# Fitting a nanobody to a MORN repeat protein

An arginine stands on a loop at a binding site made mostly of strands, where tryptophans and smaller nonpolar residues mix with polar ones. The site belongs to a MORN repeat variant from Flavobacteriaceae, and the binder is a nanobody of 124 residues. All structures and binding effects described here are computed, and none has been measured.

Target: MKTILILSVMMLGMITYAQEVKPKFDQLKDGTIEATYFHENGTIAQKGFFMNKKRHGEWTSFDKKGQKTAIAEFENGQKIGKWFIWNGDKLTEVDYRKNKIASVNTWIDNTAVASNKP

Starting nanobody: DVQLVESGGGLVHPGGSLRLSCAASGRTFLISDIGWFRQAPGKDREFVAAITWLFGDTYYADSVQGRFTISRDNDKNSVYLQMNSLKPEDTAVYYCAATPLGDDIYDEGAYLYWGRGTQVTVSS

A model of the two together, with the target as the first chain:
Amino acid sequence: MKTILILSVMMLGMITYAQEVKPKFDQLKDGTIEATYFHENGTIAQKGFFMNKKRHGEWTSFDKKGQKTAIAEFENGQKIGKWFIWNGDKLTEVDYRKNKIASVNTWIDNTAVASNKP
Amino acid sequence: DVQLVESGGGLVHPGGSLRLSCAASGRTFLISDIGWFRQAPGKDREFVAAITWLFGDTYYADSVQGRFTISRDNDKNSVYLQMNSLKPEDTAVYYCAATPLGDDIYDEGAYLYWGRGTQVTVSS
Repeated sequence: MKTILILSVMMLGMITYAQEVKPKFDQLKDGTIEATYFHENGTIAQKGFFMNKKRHGEWTSFDKKGQKTAIAEFENGQKIGKWFIWNGDKLTEVDYRKNKIASVNTWIDNTAVASNKP
Repeated sequence: DVQLVESGGGLVHPGGSLRLSCAASGRTFLISDIGWFRQAPGKDREFVAAITWLFGDTYYADSVQGRFTISRDNDKNSVYLQMNSLKPEDTAVYYCAATPLGDDIYDEGAYLYWGRGTQVTVSS
């Protein structure tokens, strides 16, 4: 009776490692904290400032491809100034006065070729 | 245009937990903040919690602070409300709502799109 030796080759499946990317915080001399947050793919998700544990100054958000999705301004944690929000081919400009909308303008770029190279 | 569908309501004993879900859909991609509101029988609808879409900031009514947690999953266009340590006074219809530009996140009048609501009942 012959013993059959079965050689099992375990094919290592592709193991996807979840990469945890922690936010980066740098304290400036005036007590302002510069903050950078990352997507799970390591690209920047948002960056801006905190003062007194509240959003302060300019904040920018980015998609996973590194394109800006918003440019925003805060003061003491409140929405202020002009905000620019990109959603697809649409740009929305919002003017905030302490979390309240003062005006809205919307732009749609249907000539993306016109904004490109010759 | 945002369409909102709530789920996860039910009956639970005091001290129990529930997780509500709000699935958002629509062809127009406005940047929206999402709020949860609730209405008990015979009462005005009141703010519960909200989360901003762009930066992910969270806000809570004082009556739920520390017991409820709002979160989001951007890949699923969904917002969740984890409700712990539930009390009989939390009994209400819970509504998910969206404000396209995030004006006055606490004011229900700022929210243009509303779900149909899901019932939460906390009964001894």

Numbering runs sequentially along each chain, without an antibody scheme. Mutations are always in the binder, and each variant is made from, and compared with, the best design so far.

## L54F/D104Y

The binder's L54, in CDR2, rests on target A70 and I85, while its D104, in CDR3, only grazes target N99 and K100. What happens when both become aromatic?

The predicted effect is strongly negative. No reliable pose emerges, so the new contacts are unknown. A rigid ring may fit poorly where leucine sat, but either mutation could be responsible.

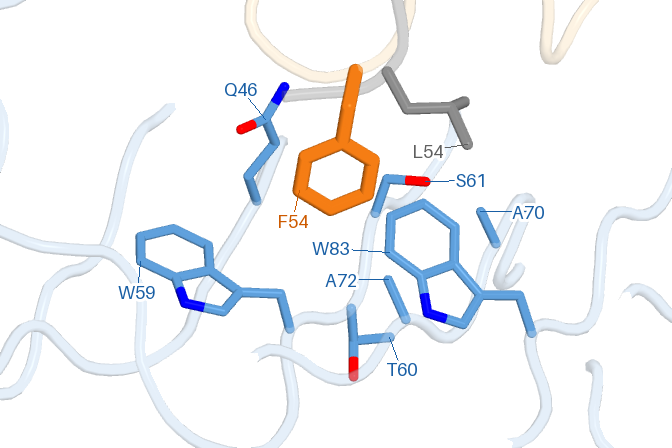
L54F near target A70 and W83, with the old side chain gray, the new one orange and target residues blue. Throughout, dashed lines are the polar contacts of just the one model drawn; the description keeps to bonds found in a majority of the models.

## F55L/D57Y

F55 in CDR2 lies against target Q46, R55, W59, S61, A72, F74 and W83, with backbone hydrogen bonds to Q46 and R55. Nearby, binder D57 touches R55 and forms a salt bridge with it. Can leucine and tyrosine take over these roles?

The predicted effect is negative by a wide margin, and the binder has no dependable placement. Losing a broad aromatic contact and a charge pair together is a plausible cause.

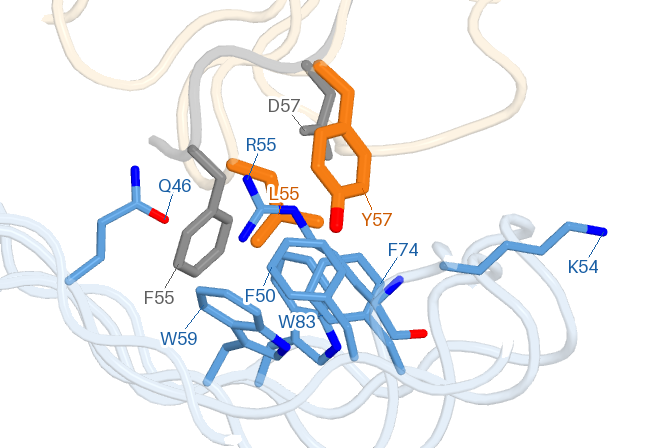
F55L/D57Y laid onto the earlier pose, near target R55, W59 and F74.

## L30S/L101W

L30 in CDR1 brushes target N87. L101 in CDR3 sits on target V94, I101 and V104 and makes a backbone hydrogen bond to Y96. How does the design respond to shrinking the first and enlarging the second?

A large negative effect is predicted, with no trustworthy pose. Since L30 touches so little, suspicion falls on the tryptophan, whose double ring may not suit this aliphatic patch.

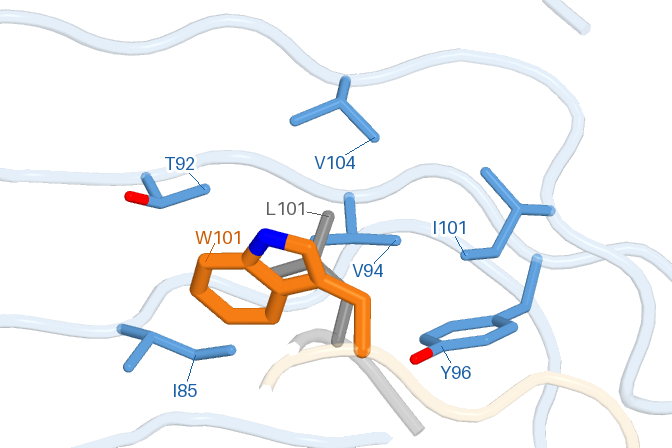
L101W among target V94, Y96, I101 and V104.

## P100L/D103E

In CDR3, P100 has no lasting contact with the target, and D103 leans on target I101. What comes of replacing the proline and lengthening the acid?

The predicted effect is negative. L100 also makes no lasting contact, while E103 keeps touching target I101 and adds a hydrogen bond to its backbone. Binder D75 is no longer close to the like-charged target E40. These seemingly helpful changes do not explain the result, though proline may have been supporting the loop's shape.

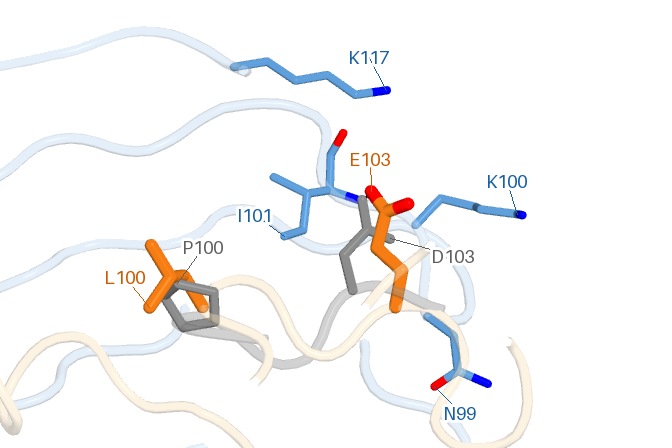
P100L/D103E near target N99, K100 and I101.

## L30R/D57F

L30 has only its faint contact with target N87, and D57 pairs with target R55. Does adding a positive charge at one position and trading the acid for a ring at the other help?

The predicted effect is heavily negative, and the complex cannot be modelled with confidence. Phenylalanine cannot form the salt bridge, which may matter, although the new arginine could also contribute.

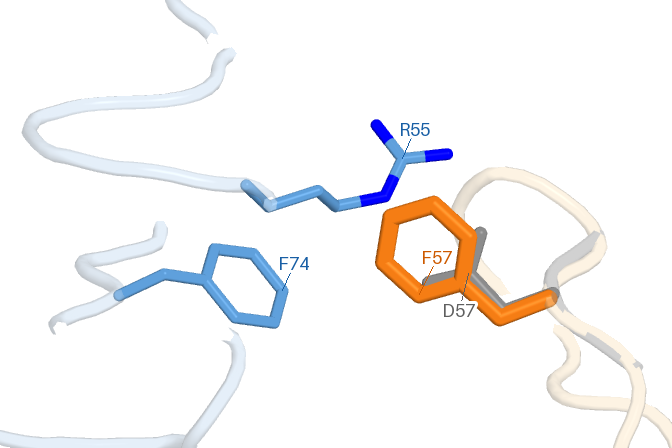
D57F laid onto the earlier pose beside target R55 and F74.

## F55W/G102K

F55 nestles among target residues including W59, F74 and W83, and G102 in CDR3 makes a backbone hydrogen bond to target K79. Is there a use for larger side chains at both?

The predicted effect is sharply negative, and no convincing pose results. Tryptophan may not match the space around F55, and the new lysine would bring a like charge toward K79.

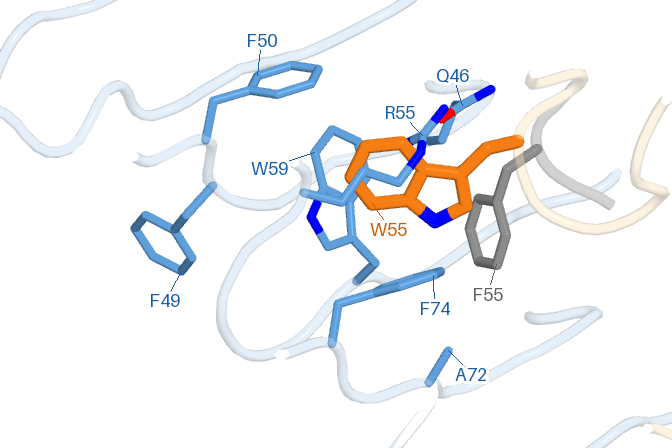
F55W laid onto the earlier pose near target R55, W59 and F74.

## T99N/D103E

The binder's T99, in CDR3, makes no persistent target contact, and its D103 touches target I101. What do two polar-for-polar swaps do?

They have a large negative predicted effect and leave the pose uncertain. D103E retained a pose when paired with P100L, which casts some suspicion on T99N. The contacts offer no explanation, but threonine might help organize the loop.

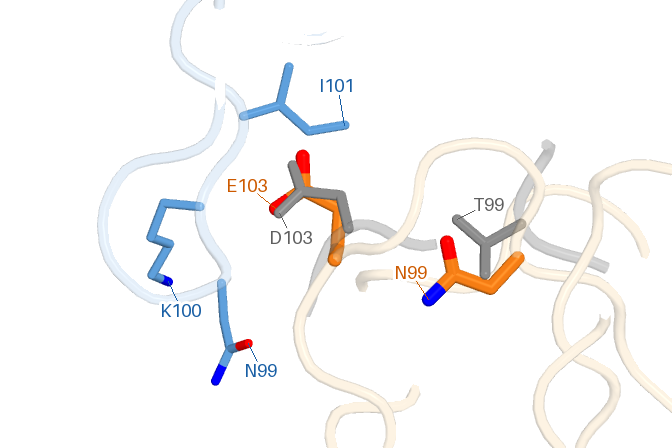
T99N/D103E near target N99, K100 and I101.

## F55Y/L101P

F55 meets the target's aromatic cluster, and L101 contacts target V94, I101 and V104 while its backbone bonds to Y96. How do an added hydroxyl and a proline fare?

The predicted effect is strongly negative, with no settled placement. The hydroxyl may lack room or a partner. Proline restricts the backbone and has no amide hydrogen to donate, so it could also disturb CDR3.

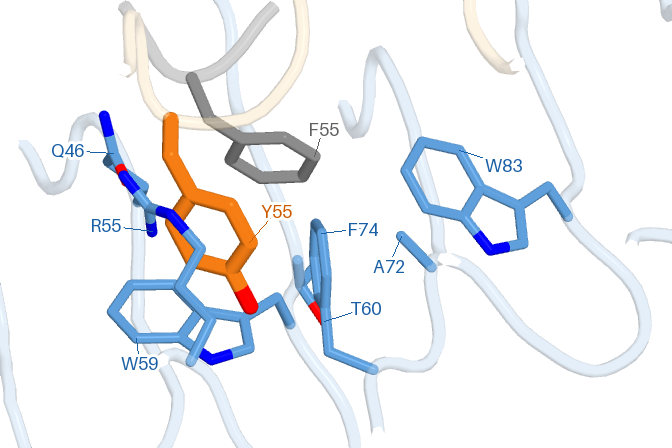
F55Y laid onto the earlier pose near target W59, A72 and W83.

## F29V/F55S

F29 in CDR1 touches target N87 and forms a backbone hydrogen bond with it, while F55 spans the surface around target W59. What follows when both rings give way to small side chains?

A steeply negative effect is predicted, and the pose is unresolved. Serine would leave much of the surface under F55 uncovered, although the share due to F29V is unknown.

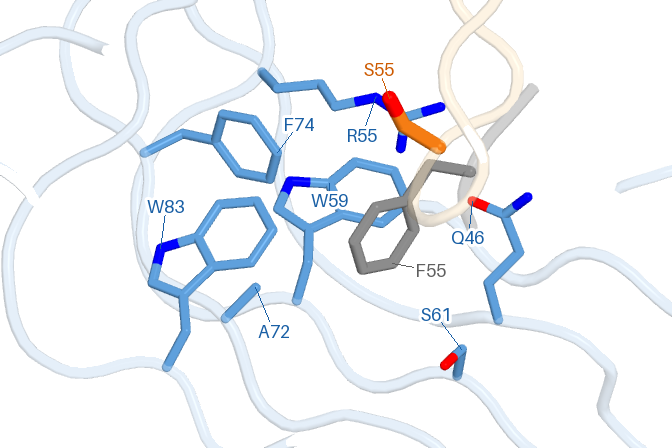
F55S laid onto the earlier pose near target W59, F74 and W83.

## D33Q/D104L

D33 in CDR1 forms a salt bridge with target K79, and D104 skims target N99 and K100. What is the result of neutralizing both acids?

The predicted effect is very negative, and no credible pose is found. Glutamine can hydrogen bond but cannot balance the charge of K79, and leucine may be poorly suited to a polar neighborhood.

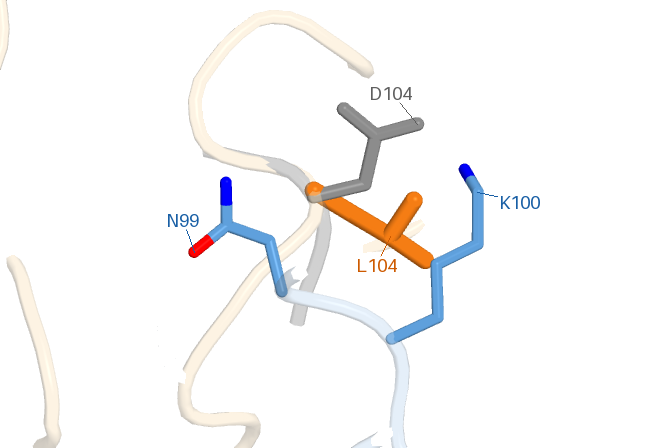
D104L laid onto the earlier pose beside target N99 and K100.

## F55I/G102D

F55 presents a flat ring to target W59 and its neighbors, and the backbone of G102 bonds to target K79. Do a branched side chain and an acid near that lysine suit the site?

The predicted effect is negative and large, without a reliable pose. Isoleucine may cover the aromatic surface poorly. Any attraction aspartate offers may also come at the cost of a backbone shape that glycine allows.

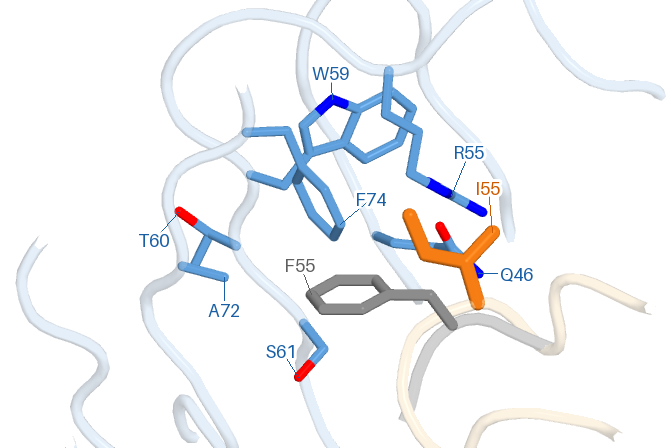
F55I laid onto the earlier pose near target R55, W59 and F74.

## L54F/L101Y

L54 contacts target A70 and I85, and L101 contacts target V94, I101 and V104. How do these nonpolar patches receive aromatic rings?

The prediction is a strongly negative effect, with the binder's position in doubt. Shape may count for more than added nonpolar area at one or both positions.

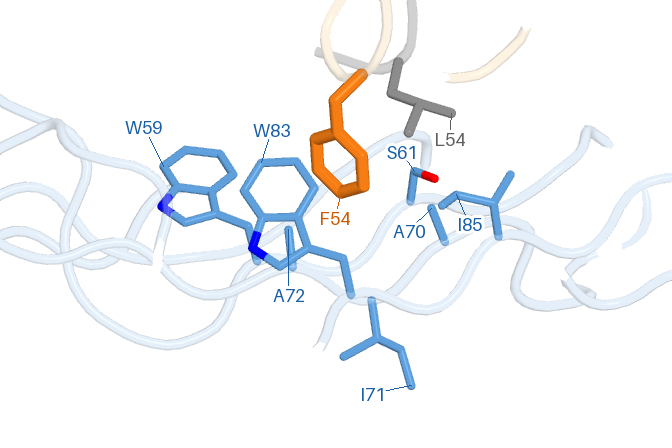
L54F beside target A70, W83 and I85.

## L54F/L101M

L54 again starts on target A70 and I85, and L101 on the patch around target V94. What if phenylalanine at 54 is paired with a flexible methionine at 101?

Here too the predicted effect is heavily negative and the pose uncertain. Methionine is a mild substitute for leucine, so L54F is the recurring suspect, though it is never tested alone.

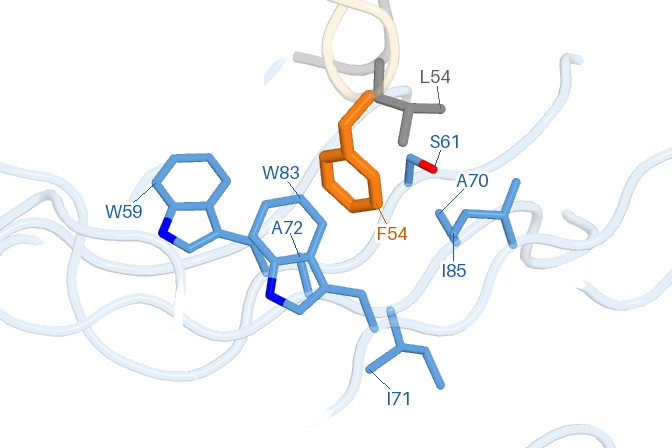
L54F with target S61, A70, W83 and I85.

## I31N/F55E

I31 in CDR1 lightly touches target I85 and N87, whereas F55 is surrounded by target side chains. What happens when both turn polar?

The predicted effect is negative. The binder adopts a different pose, in which N31 hydrogen bonds to the backbone of target A45 and F62 and rests against Q46 and S61. E55 merely grazes target Y37. A charged group probably cannot stand in for the ring, and the new contacts appear not to compensate.

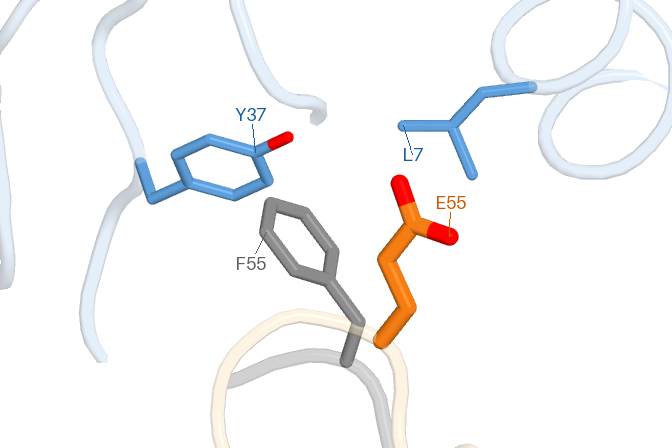
F55E near target L7 and Y37, with the old binder laid onto the new pose.

## I31K/L54I

I31 makes only glancing contact with target I85 and N87, and L54 sits on target A70 and I85. What do a long, charged side chain and an isomer of leucine bring?

The predicted effect is positive, and this variant becomes the best design so far. The pose shifts: K31 lies against target N87, and I54 adds W83 to its contacts with A70 and I85. Binder W53 now touches target I85.

In CDR3, L101 trades its contact with target I101 for T92, and the backbone hydrogen bond to target Y96 passes from L101 to G102. Binder D75 also leaves the vicinity of target E40. Isoleucine's branching may fit the strand surface better, and lysine may suit its polar neighbor, but their contributions cannot be separated.

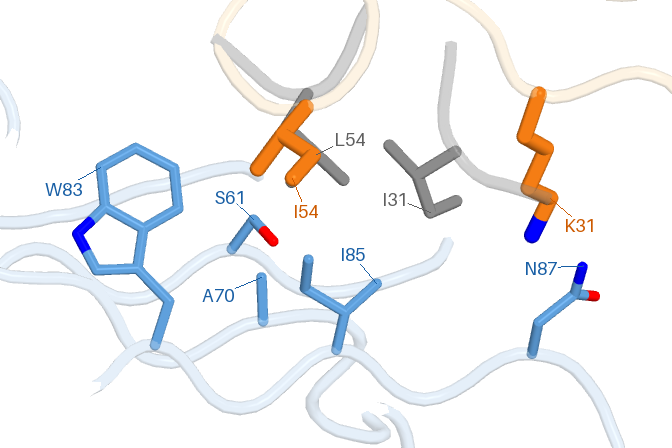
I31K/L54I near target A70, W83, I85 and N87.

## F55L/L101R

In the design carrying I31K/L54I, F55 keeps its contacts around target W59, and L101 rests on target T92, V94 and V104. Does this arrangement accommodate leucine at 55 and arginine at 101?

The predicted effect is strongly negative, and no dependable pose remains. Leucine offers less surface than the ring, and arginine would put a charge on a largely nonpolar patch.

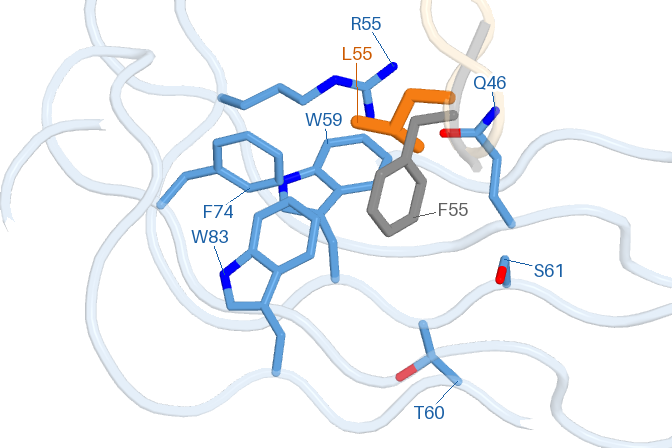
F55L laid onto the earlier pose near target W59, F74 and W83.

## L101I/D103G

L101 touches target T92, V94 and V104, and D103 now leans on target K100 and I101. What comes of moving one side chain's branch and removing the other side chain altogether?

A positive effect is predicted, so both mutations join I31K/L54I in the best design so far. The binder's I101 contacts only target V94, but G103 makes a backbone hydrogen bond to target K79, and binder D104 gains a backbone-to-backbone hydrogen bond with target N99. Glycine may let the loop settle into these bonds, although neither mutation is isolated.

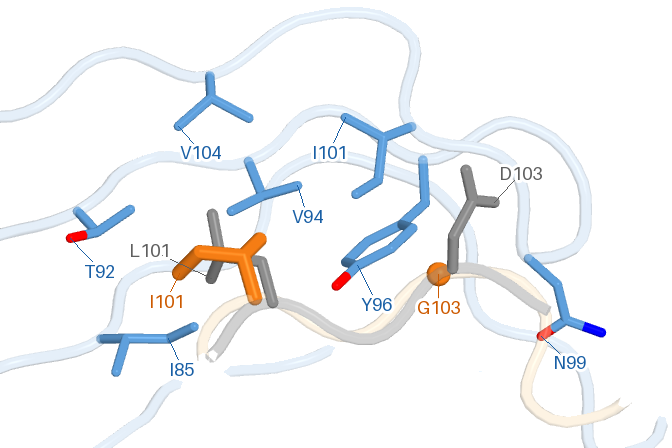
L101I/D103G near target V94, Y96, N99 and I101.

## D33Y/I101F

D33 holds its salt bridge with target K79, and the binder's I101 sits on target V94. How do aromatic residues perform in their place?

The predicted effect is negative by a wide margin. The pose shifts, Y33 scarcely reaches K79, and F101 touches target V104 instead of V94. Binder K31, W53 and I54 lose their packing against target N87, I85 and W83, respectively. The missing charge pair, the bulkier rings, or both may unseat the binder.

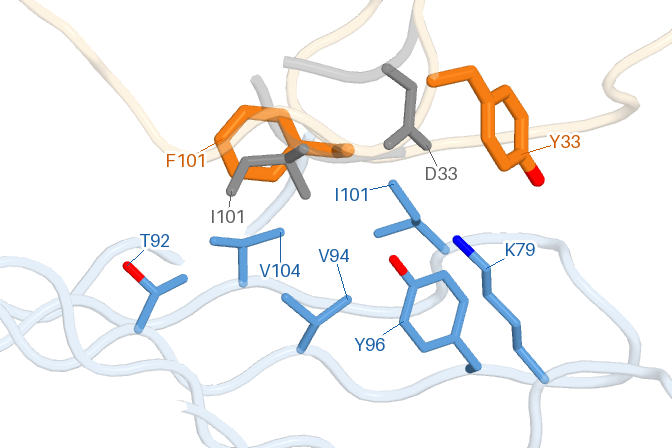
D33Y/I101F near target K79, V94 and V104.

## What this target wants from a binder

The best design overall carries I31K/L54I/L101I/D103G. It is predicted to be far better than the start, and its interface is modelled with confidence.

Final nanobody: DVQLVESGGGLVHPGGSLRLSCAASGRTFLKSDIGWFRQAPGKDREFVAAITWIFGDTYYADSVQGRFTISRDNDKNSVYLQMNSLKPEDTAVYYCAATPIGGDIYDEGAYLYWGRGTQVTVSS

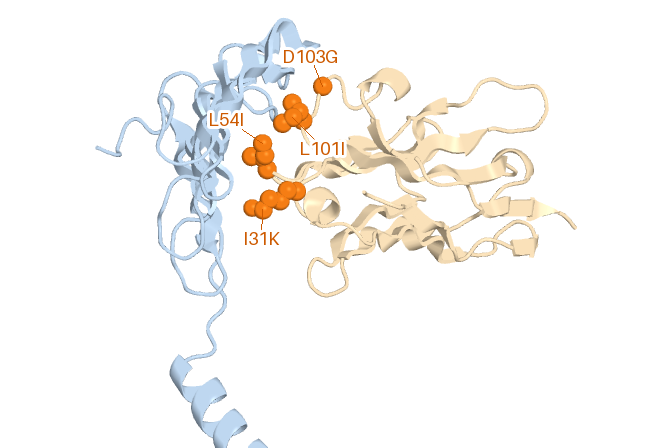
The whole final complex, with the target pale blue, the binder pale orange and side chains that differ from the start as orange spheres.

Because every variant carries two mutations, preferences at single positions remain inferences. In CDR2, the predictions favor phenylalanine at 55, which has the broadest contacts, including target W59, F74 and W83. Every variant replacing it fares worse, even with another aromatic residue. Beside it, W53 meets target I85, and a compact, branched I54 meets W83 and I85.

The predictions also favor keeping two acids, D33 for target K79 and D57 for target R55. At binder position 31, lysine both touches and hydrogen bonds to target N87.

In CDR3, the favored arrangement puts isoleucine at 101 against target V94, followed by two glycines. Their backbones bond to target K79, with G102 also reaching Y96, while the backbone of D104 pairs with target N99.

The predictions argue against rings at binder positions 54 and 101, proline or arginine at 101, charged side chains at 102, and removal of either salt bridge. They also favor leaving binder T99 and P100 in place, since these may shape the loop despite having no steady contact with the target.